# Recognition of a DUF5666 domain by a nanobody

The target was a DUF5666 domain-containing protein from Nitrospirota.

Target sequence: MVSRLLLLTCFLISTTASAQDGGRHVLGTVTAIDEKHIEVRTPKGAAVSVKLTKQARFKDKDNPRSTEPPAVGDRVIIEATKENKILIAREVHYSSAAKKALLAAP

Starting nanobody, numbered sequentially along the chain: EVQLVESGGGLVQPGGSLRLSCVGSGRGFSSASVGWYRQAPGQEPEFLARITVGGFPFYADSVKGRFTISRDLAKSTVYLQMDYLKPEDTAVYYCNAVNRAAGIDAWGQGTQVTVSS

A model of the two together, with the target as the first chain:
Amino acid sequence: MVSRLLLLTCFLISTTASAQDGGRHVLGTVTAIDEKHIEVRTPKGAAVSVKLTKQARFKDKDNPRSTEPPAVGDRVIIEATKENKILIAREVHYSSAAKKALLAAP
Amino acid sequence: EVQLVESGGGLVQPGGSLRLSCVGSGRGFSSASVGWYRQAPGQEPEFLARITVGGFPFYADSVKGRFTISRDLAKSTVYLQMDYLKPEDTAVYYCNAVNRAAGIDAWGQGTQVTVSS
């Protein structure tokens, strides 16, 4: 009987530790990108603004060496932190499948 | 349909400068971001710079500080100012206009830049 209570306590501790996450993900389609912000529309239709700093990295799945930003209309996953109620981008992930066809062009 | 024409390429000595132009025409050019790429023989295309519709530039680390992208919406033209040119900058330079929400992804025919003593 006592050993079962100890196992439940270990599970709760492990669950609490795994729930601690400092990062956030914003999924959506790019509606604008400029100096200070990337704007996305989420699948639910909400507009989300994420701050860009010099530390932000752009990661194109189809061109891993490229540092090119996504275009308007690209689907993105933004890894962000929340500081003072502001979302700040760390990495912006997107796929430029149409860019693969461009690389094959003359 | 968006059409792009690059110009301003040529032969230049190491340390020299060139200004490339990308003239856009057609519906939607003013709503597209415009980028510059280059491709040397036997190499993959390399991203250099992109300017947003609002005029903000993004640069590849390899050219930051030497290349400057700018846009004149009234003239439908995007420029790439290239300073302190090196032999390694020898390539065909292409501009690209993109707005995927509007189905725009257009390329120019390219302009040759040769940096040689």

All structures and outcomes described here were computed, and none was confirmed by experiment.

## CDR2, CDR3 and the target's loops

Carrying Gly54→Ser, the first design was predicted to bind about as well as the starting nanobody, which remained the reference. Gly54, in CDR2, only grazed target Asp34, and serine did the same. Its added hydroxyl found no hydrogen bond to the target at this edge of the interface.

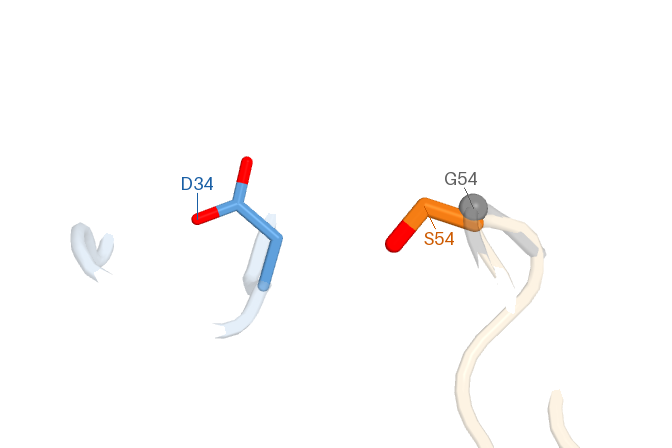
Gly54→Ser beside target Asp34, with the old side chain in gray, the new one in orange and the target in blue. Only one of the repeated predictions is pictured each time, with dashes for its possible hydrogen bonds; the text counts only contacts that most of the models share.

For Phe56→Gln + Tyr59→Phe + Asn99→Ser + Asp105→Glu, the prediction was that binding deteriorated sharply. In the reference, Phe56 lay against target Asp34 and Glu35, Tyr59 and Asn99 brushed target Thr67 and Val72 respectively, and Asp105 had no steady partner. The mutant could not be placed reliably on the target. Exchanging the flat ring at 56 for a flexible amide was a plausible cause, although the other mutations may have contributed.

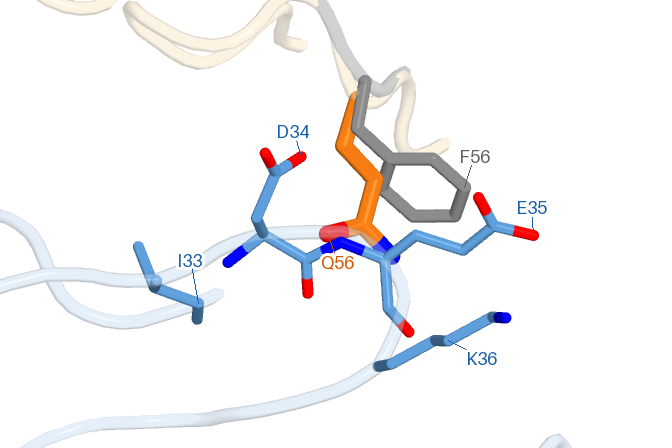
Phe56→Gln with target Ile33, Asp34, Glu35 and Lys36.

With Phe56→Asn + Asp105→Tyr, the nanobody was expected to bind far less readily. Asn56 still rested on target Asp34 and Glu35. In CDR3, Tyr105 reached target Ala98, Lys99 and Leu102 and hydrogen-bonded to the Lys99 backbone, while binder Asn99 settled against target Val72. These contacts did not explain the loss, and they showed that a design could touch more of the target yet fare worse.

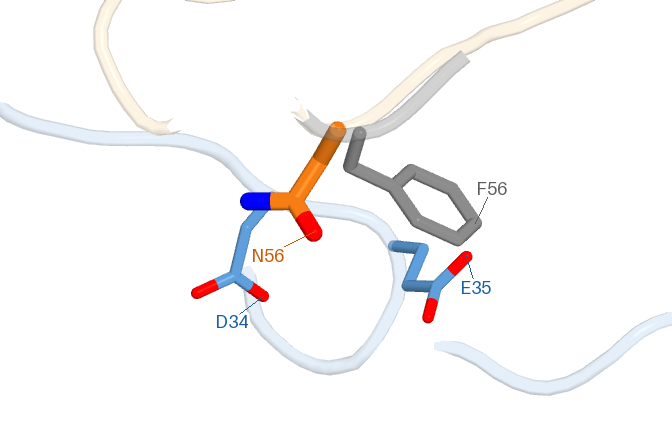
Phe56→Asn with target Asp34 and Glu35.

Following Arg50→Ile + Ala101→Pro, predicted binding was greatly reduced. Arg50 in CDR2 had formed a salt bridge with target Glu68, and Ala101 in CDR3 a main-chain hydrogen bond with target Val72. No dependable arrangement emerged for the mutant. Isoleucine has no charge to offer a carboxylate, and proline lacks an amide hydrogen and restricts the backbone, so either mutation could have done the damage.

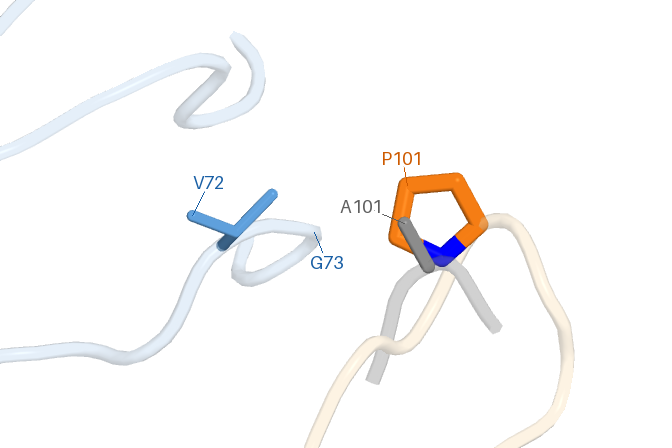
Ala101→Pro with target Val72 and Gly73.

Carrying Ala101→Asp + Asp105→Ser, the design was modelled as a much weaker binder than the reference. Asp101 touched target Val72 but lacked the main-chain hydrogen bond that alanine had made. Ser105, like the aspartate before it, made no lasting contact. The missing bond was the visible suspect, though an indirect effect from position 105 could not be excluded.

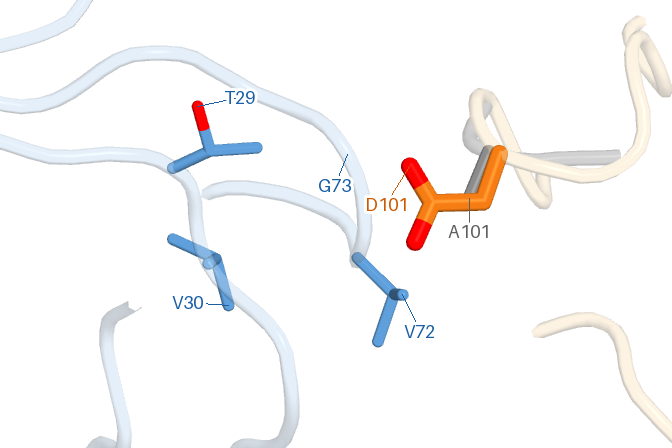
Ala101→Asp with target Thr29, Val30, Val72 and Gly73.

## The nonpolar patch and its charged surroundings

The computed result for Phe56→Leu + Phe58→Met was a steep decline in binding. Binder Phe58, in CDR2, had sat on a nonpolar patch formed by target Ile33, Phe58 and Pro69, while binder Phe56 covered the adjacent acidic loop. The mutant had no well-defined position on the target. Both replacements were hydrophobic, which suggested that ring shape mattered at one or both sites.

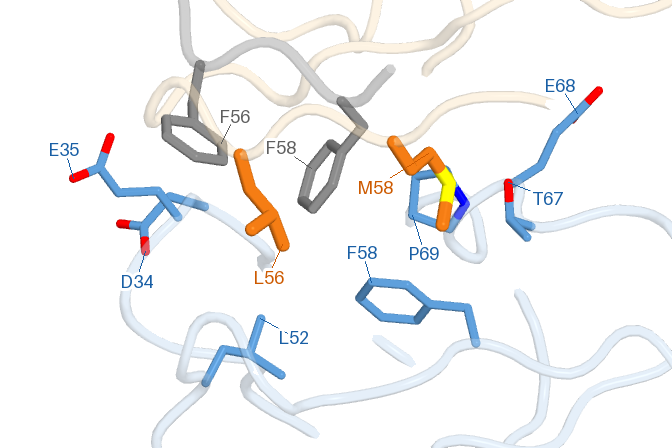
Phe56→Leu and Phe58→Met with target residues including Asp34, Glu35, Phe58 and Pro69.

Given Arg50→Ser + Phe58→Leu + Val98→Ile + Asp105→Glu, the nanobody was predicted to engage the target much less readily. The mutations removed the charged partner of target Glu68 and the ring on the nonpolar patch. They also enlarged the side chain that had met target Ala71 and lengthened the acid at binder position 105. The resulting complex was too uncertain to show which change mattered.

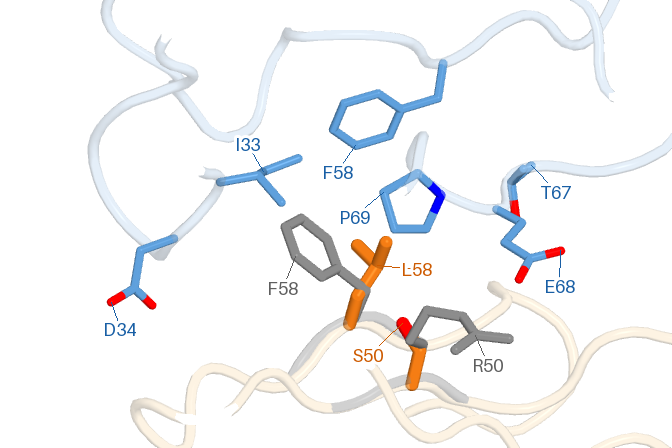
Arg50→Ser and Phe58→Leu with target residues including Ile33, Phe58, Glu68 and Pro69.

Following Asp105→Arg alone, modelled binding fell sharply. Asp105 had no steady contact to lose, and the mutant yielded no trustworthy complex, so the contacts offered no explanation. One possibility was that a long, positive side chain was poorly tolerated near target Lys99. Another was that the charge reversal disturbed the shape of CDR3.

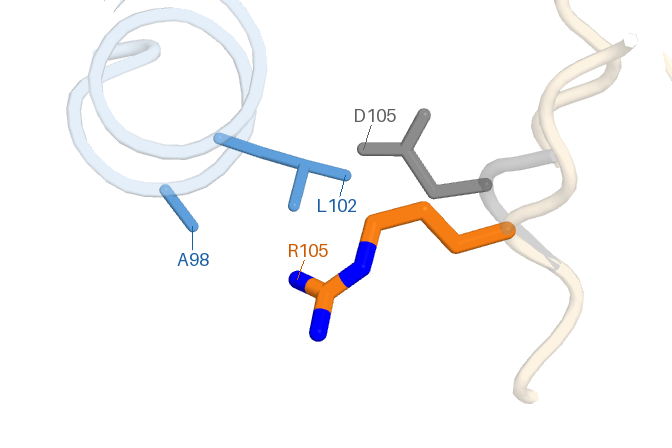
Asp105→Arg with target Ala98 and Leu102.

Carrying only Phe58→Ile, the design was predicted to be a far weaker binder than the reference. The original ring had lain against target Ile33, Phe58 and Pro69, whereas the isoleucine variant could not be positioned with confidence. This design isolated binder position 58. A branched aliphatic side chain apparently could not supply the reach or broad face of phenylalanine.

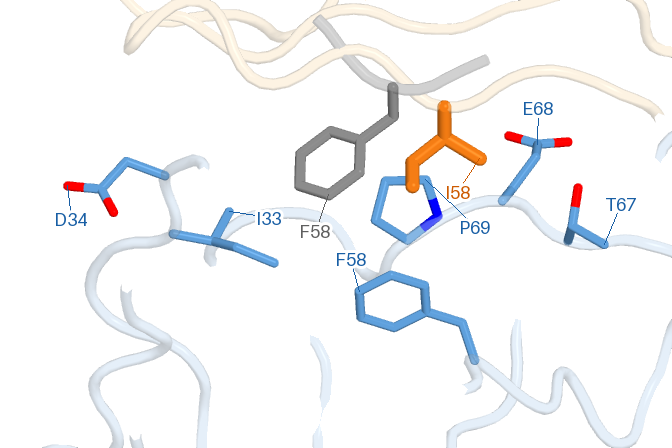
Phe58→Ile with target residues including Ile33, Phe58 and Pro69.

For Arg50→Met + Phe56→His + Phe58→Leu + Arg100→Asn, the prediction was a severe loss of binding. Arg100, in CDR3, had lain along target Gly73 and Asp74, forming a salt bridge with Asp74 and a main-chain hydrogen bond with Val72. The design gave up that charge, the charge facing target Glu68 and both CDR2 phenyl rings. No reliable complex was obtained, and the loss could not be assigned to any single mutation.

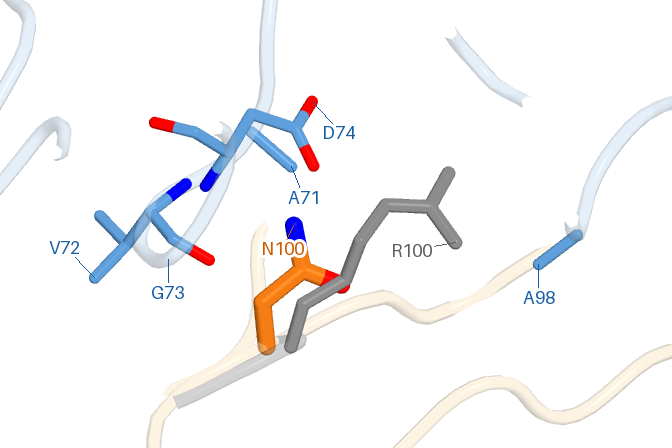
Arg100→Asn with target residues including Val72, Gly73 and Asp74.

With Phe56→Met + Phe58→Leu + Arg100→His + Ala101→Ile, the nanobody was expected to bind much less readily. Its placement was uncertain, leaving only the old contacts as a guide. CDR2 lost its rings at the acidic loop and nonpolar patch, while CDR3 acquired a branched side chain where its backbone had met target Val72. Histidine, being mostly uncharged, was also unlikely to preserve the salt bridge to target Asp74.

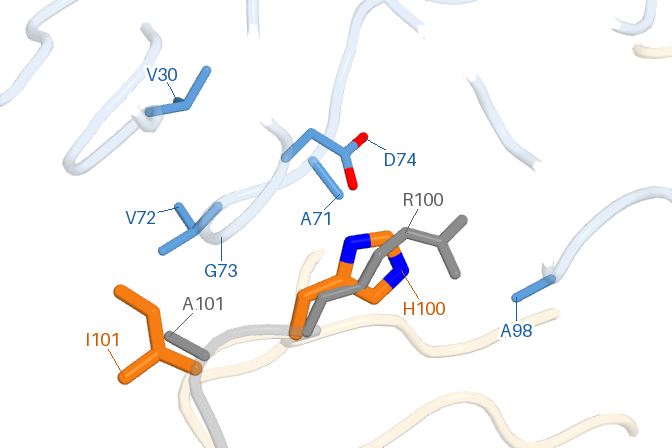
Arg100→His and Ala101→Ile with target residues including Val72, Gly73 and Asp74.

Following Phe56→Ile + Phe58→Leu, computed binding was greatly reduced. No convincing arrangement replaced the packing of the rings against the target's acidic loop and nonpolar patch. As with leucine and methionine earlier, aliphatic side chains seemed to be poor substitutes for this aromatic pair. The starting nanobody was still the reference.

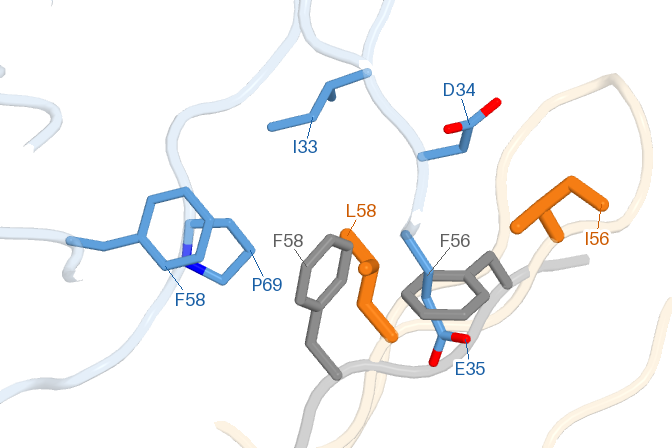
Phe56→Ile and Phe58→Leu with target Ile33, Asp34, Glu35, Phe58 and Pro69.

## CDR1 and the surfaces around target Asp34 and Val72

Carrying Val34→Met + Phe56→Tyr, the design was predicted to be a stronger binder, and it became the reference. Tyr56 kept an aromatic ring against target Asp34 and Glu35 and added a hydroxyl compatible with that polar surface. Binder position 34, in CDR1, had no steady target contact as either valine or methionine, so any effect there was presumably indirect. The unchanged contacts did not reveal which mutation brought the gain.

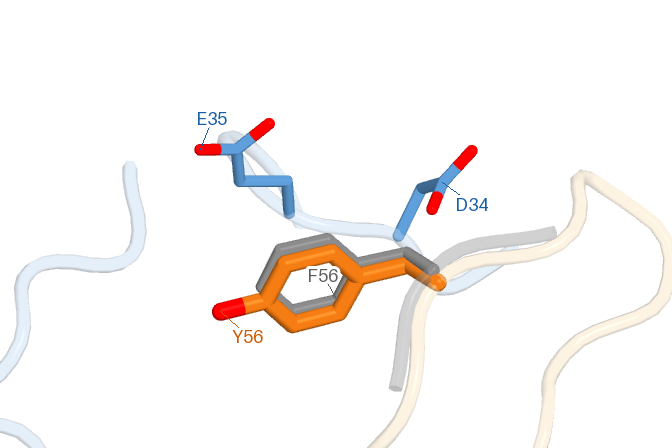
Phe56→Tyr with target Asp34 and Glu35.

The modelled result for Arg50→Phe + Tyr56→Asp + Tyr59→Phe + Arg100→Ser was that binding fell far below the new reference. The arginines that had paired with target Glu68 and Asp74 were gone, and position 59, which had only skimmed target Thr67, lost its hydroxyl. Asp56 also put a negative charge where the ring had met target Asp34 and Glu35. A poorer charge match was a reasonable inference, but there was no dependable complex against which to check it.

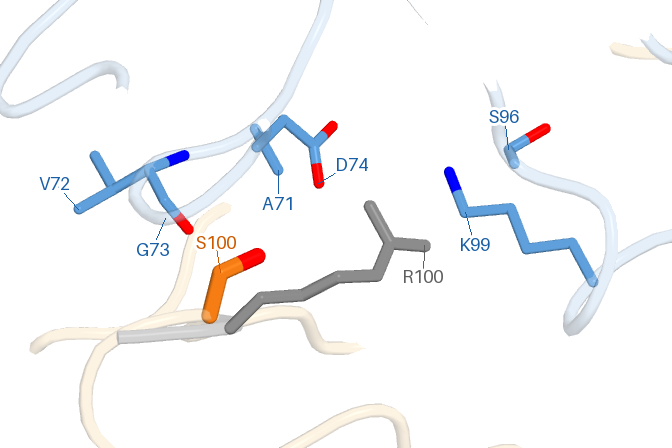
Arg100→Ser with target residues including Val72, Gly73, Asp74 and Lys99.

With Ser31→Asn + Ser33→Asp + Arg100→Ser + Asp105→Thr, the nanobody was predicted to bind more readily, and all four mutations passed into the reference. In CDR1, Ser33 had scarcely reached target Ala71, whereas Asp33 lay against Ala71 and Val72 and hydrogen-bonded to the Val72 backbone. A carboxylate is well suited to accepting such a bond from an exposed amide. Asn31 newly brushed target Val72, and Thr105 gained packing against target Lys99. Ser100 kept only glancing contacts in place of the arginine's salt bridge and main-chain bond.

The nanobody also shifted on the target. Its Tyr37, Phe47 and Arg50 gained packing against target Lys100, Pro69 and Glu68 respectively, while its Phe47, Thr52 and Phe58 lost packing against target Thr67, Ile33 and Phe58. No single mutation could be credited, but Arg100 was evidently dispensable in this combination.

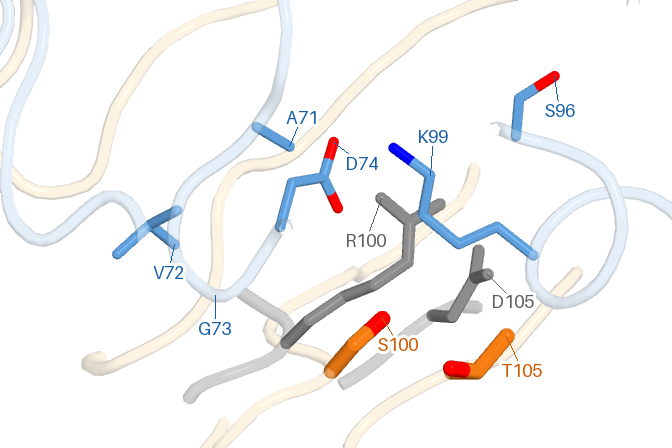
Arg100→Ser and Asp105→Thr with target residues including Val72, Asp74 and Lys99.

## CDR2 beside target Ile33 and Asp34

Following Thr52→Asn, predicted binding was enhanced, and this design became the reference. Thr52 had been only lightly in touch with target Ile33, whereas Asn52 hydrogen-bonded to its backbone. The longer amide side chain probably reached a group that threonine could not. Binder Arg50 also gained a hydrogen bond to the backbone of target Pro70, and binder Phe58 exchanged target Ile33 for Glu35 and Phe58. Binder Tyr37 and Tyr56 lost their packing against target Lys100 and Glu35 respectively. The gain belonged to this one mutation, although it may have acted partly through these adjustments.

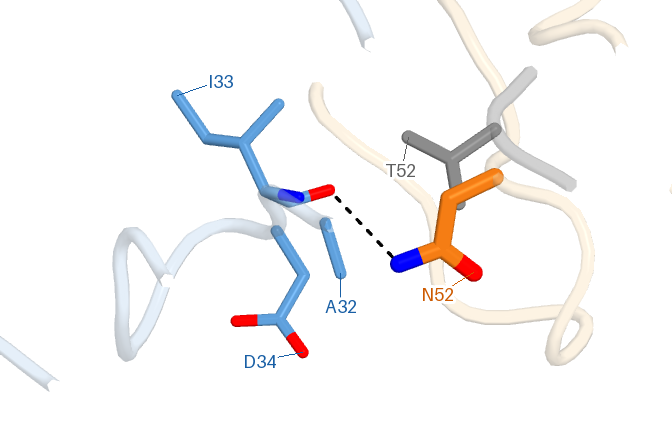
Thr52→Asn with target Ala32, Ile33 and Asp34.

Carrying Tyr56→Phe, the design was predicted to bind much like the reference, which kept its tyrosine. Either ring rested on target Asp34, and binder Tyr37 regained contact with target Lys100. The hydroxyl therefore appeared to add little here. This raised the possibility that Val34→Met had contributed to the earlier gain, though the interface had since changed.

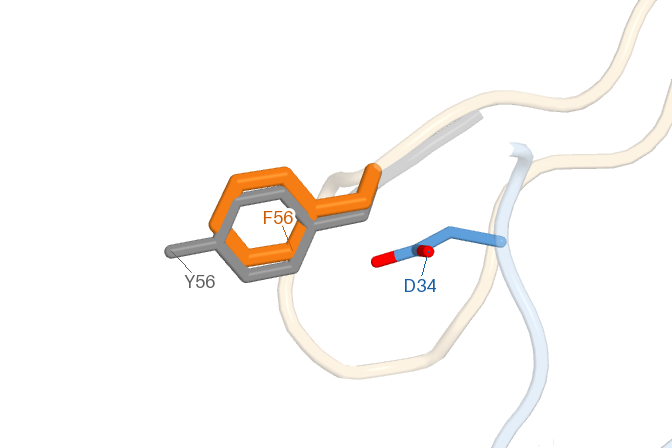
Tyr56→Phe with target Asp34.

## The interface as a whole

The best design combined Ser31→Asn + Ser33→Asp + Val34→Met + Thr52→Asn + Phe56→Tyr + Arg100→Ser + Asp105→Thr. It was predicted to bind far better than the starting nanobody, and its interface was modelled with confidence.

Final sequence: EVQLVESGGGLVQPGGSLRLSCVGSGRGFSNADMGWYRQAPGQEPEFLARINVGGYPFYADSVKGRFTISRDLAKSTVYLQMDYLKPEDTAVYYCNAVNSAAGITAWGQGTQVTVSS

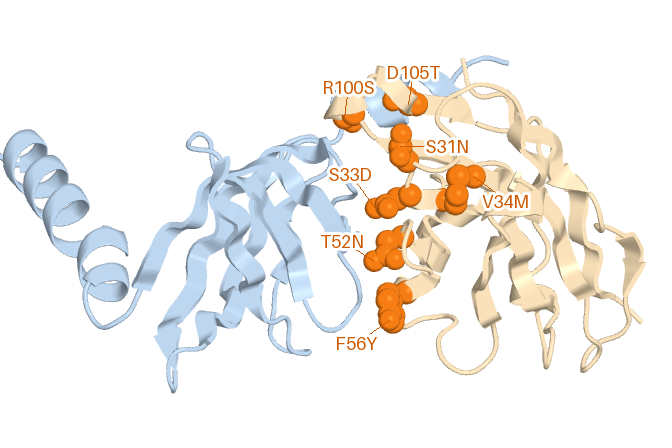
The whole final complex, with the target in pale blue, the binder in pale orange and side chains that differ from the start as orange spheres.

The predictions favored a binder that hydrogen-bonded to the target's exposed backbone. In the final model, binder Asp33 bonded in this way to target Val72, Asn52 to Ile33, Arg50 to Pro69 and Pro70, and Ala101 to Gly73. Asparagine at 52 had the most direct support. Arg50 also held its salt bridge with target Glu68, and every design that replaced Arg50 or Ala101 fared much worse, although always with other mutations present.

They also favored aromatic rings in CDR2, with phenylalanine at 58 against target Phe58 and Pro69, and either tyrosine or phenylalanine at 56 against target Asp34. Small polar residues suited the final CDR3, where Ser100 hydrogen-bonded to target Asp74 and Thr105 joined Val98 against target Lys99. The framework, which was never mutated, supplied Tyr37 and Phe47 around target Glu68, Lys64 opposite target Glu35, and Pro45, Tyr94 and Trp107 along the target helix bearing Leu103.

The predictions argued most clearly against isoleucine at binder position 58 and arginine at 105, each of which was very costly alone. On the weaker evidence of combined mutations, they also argued against nonaromatic residues at 56, leucine or methionine at 58, removal of Arg50, and proline, aspartate or isoleucine at 101.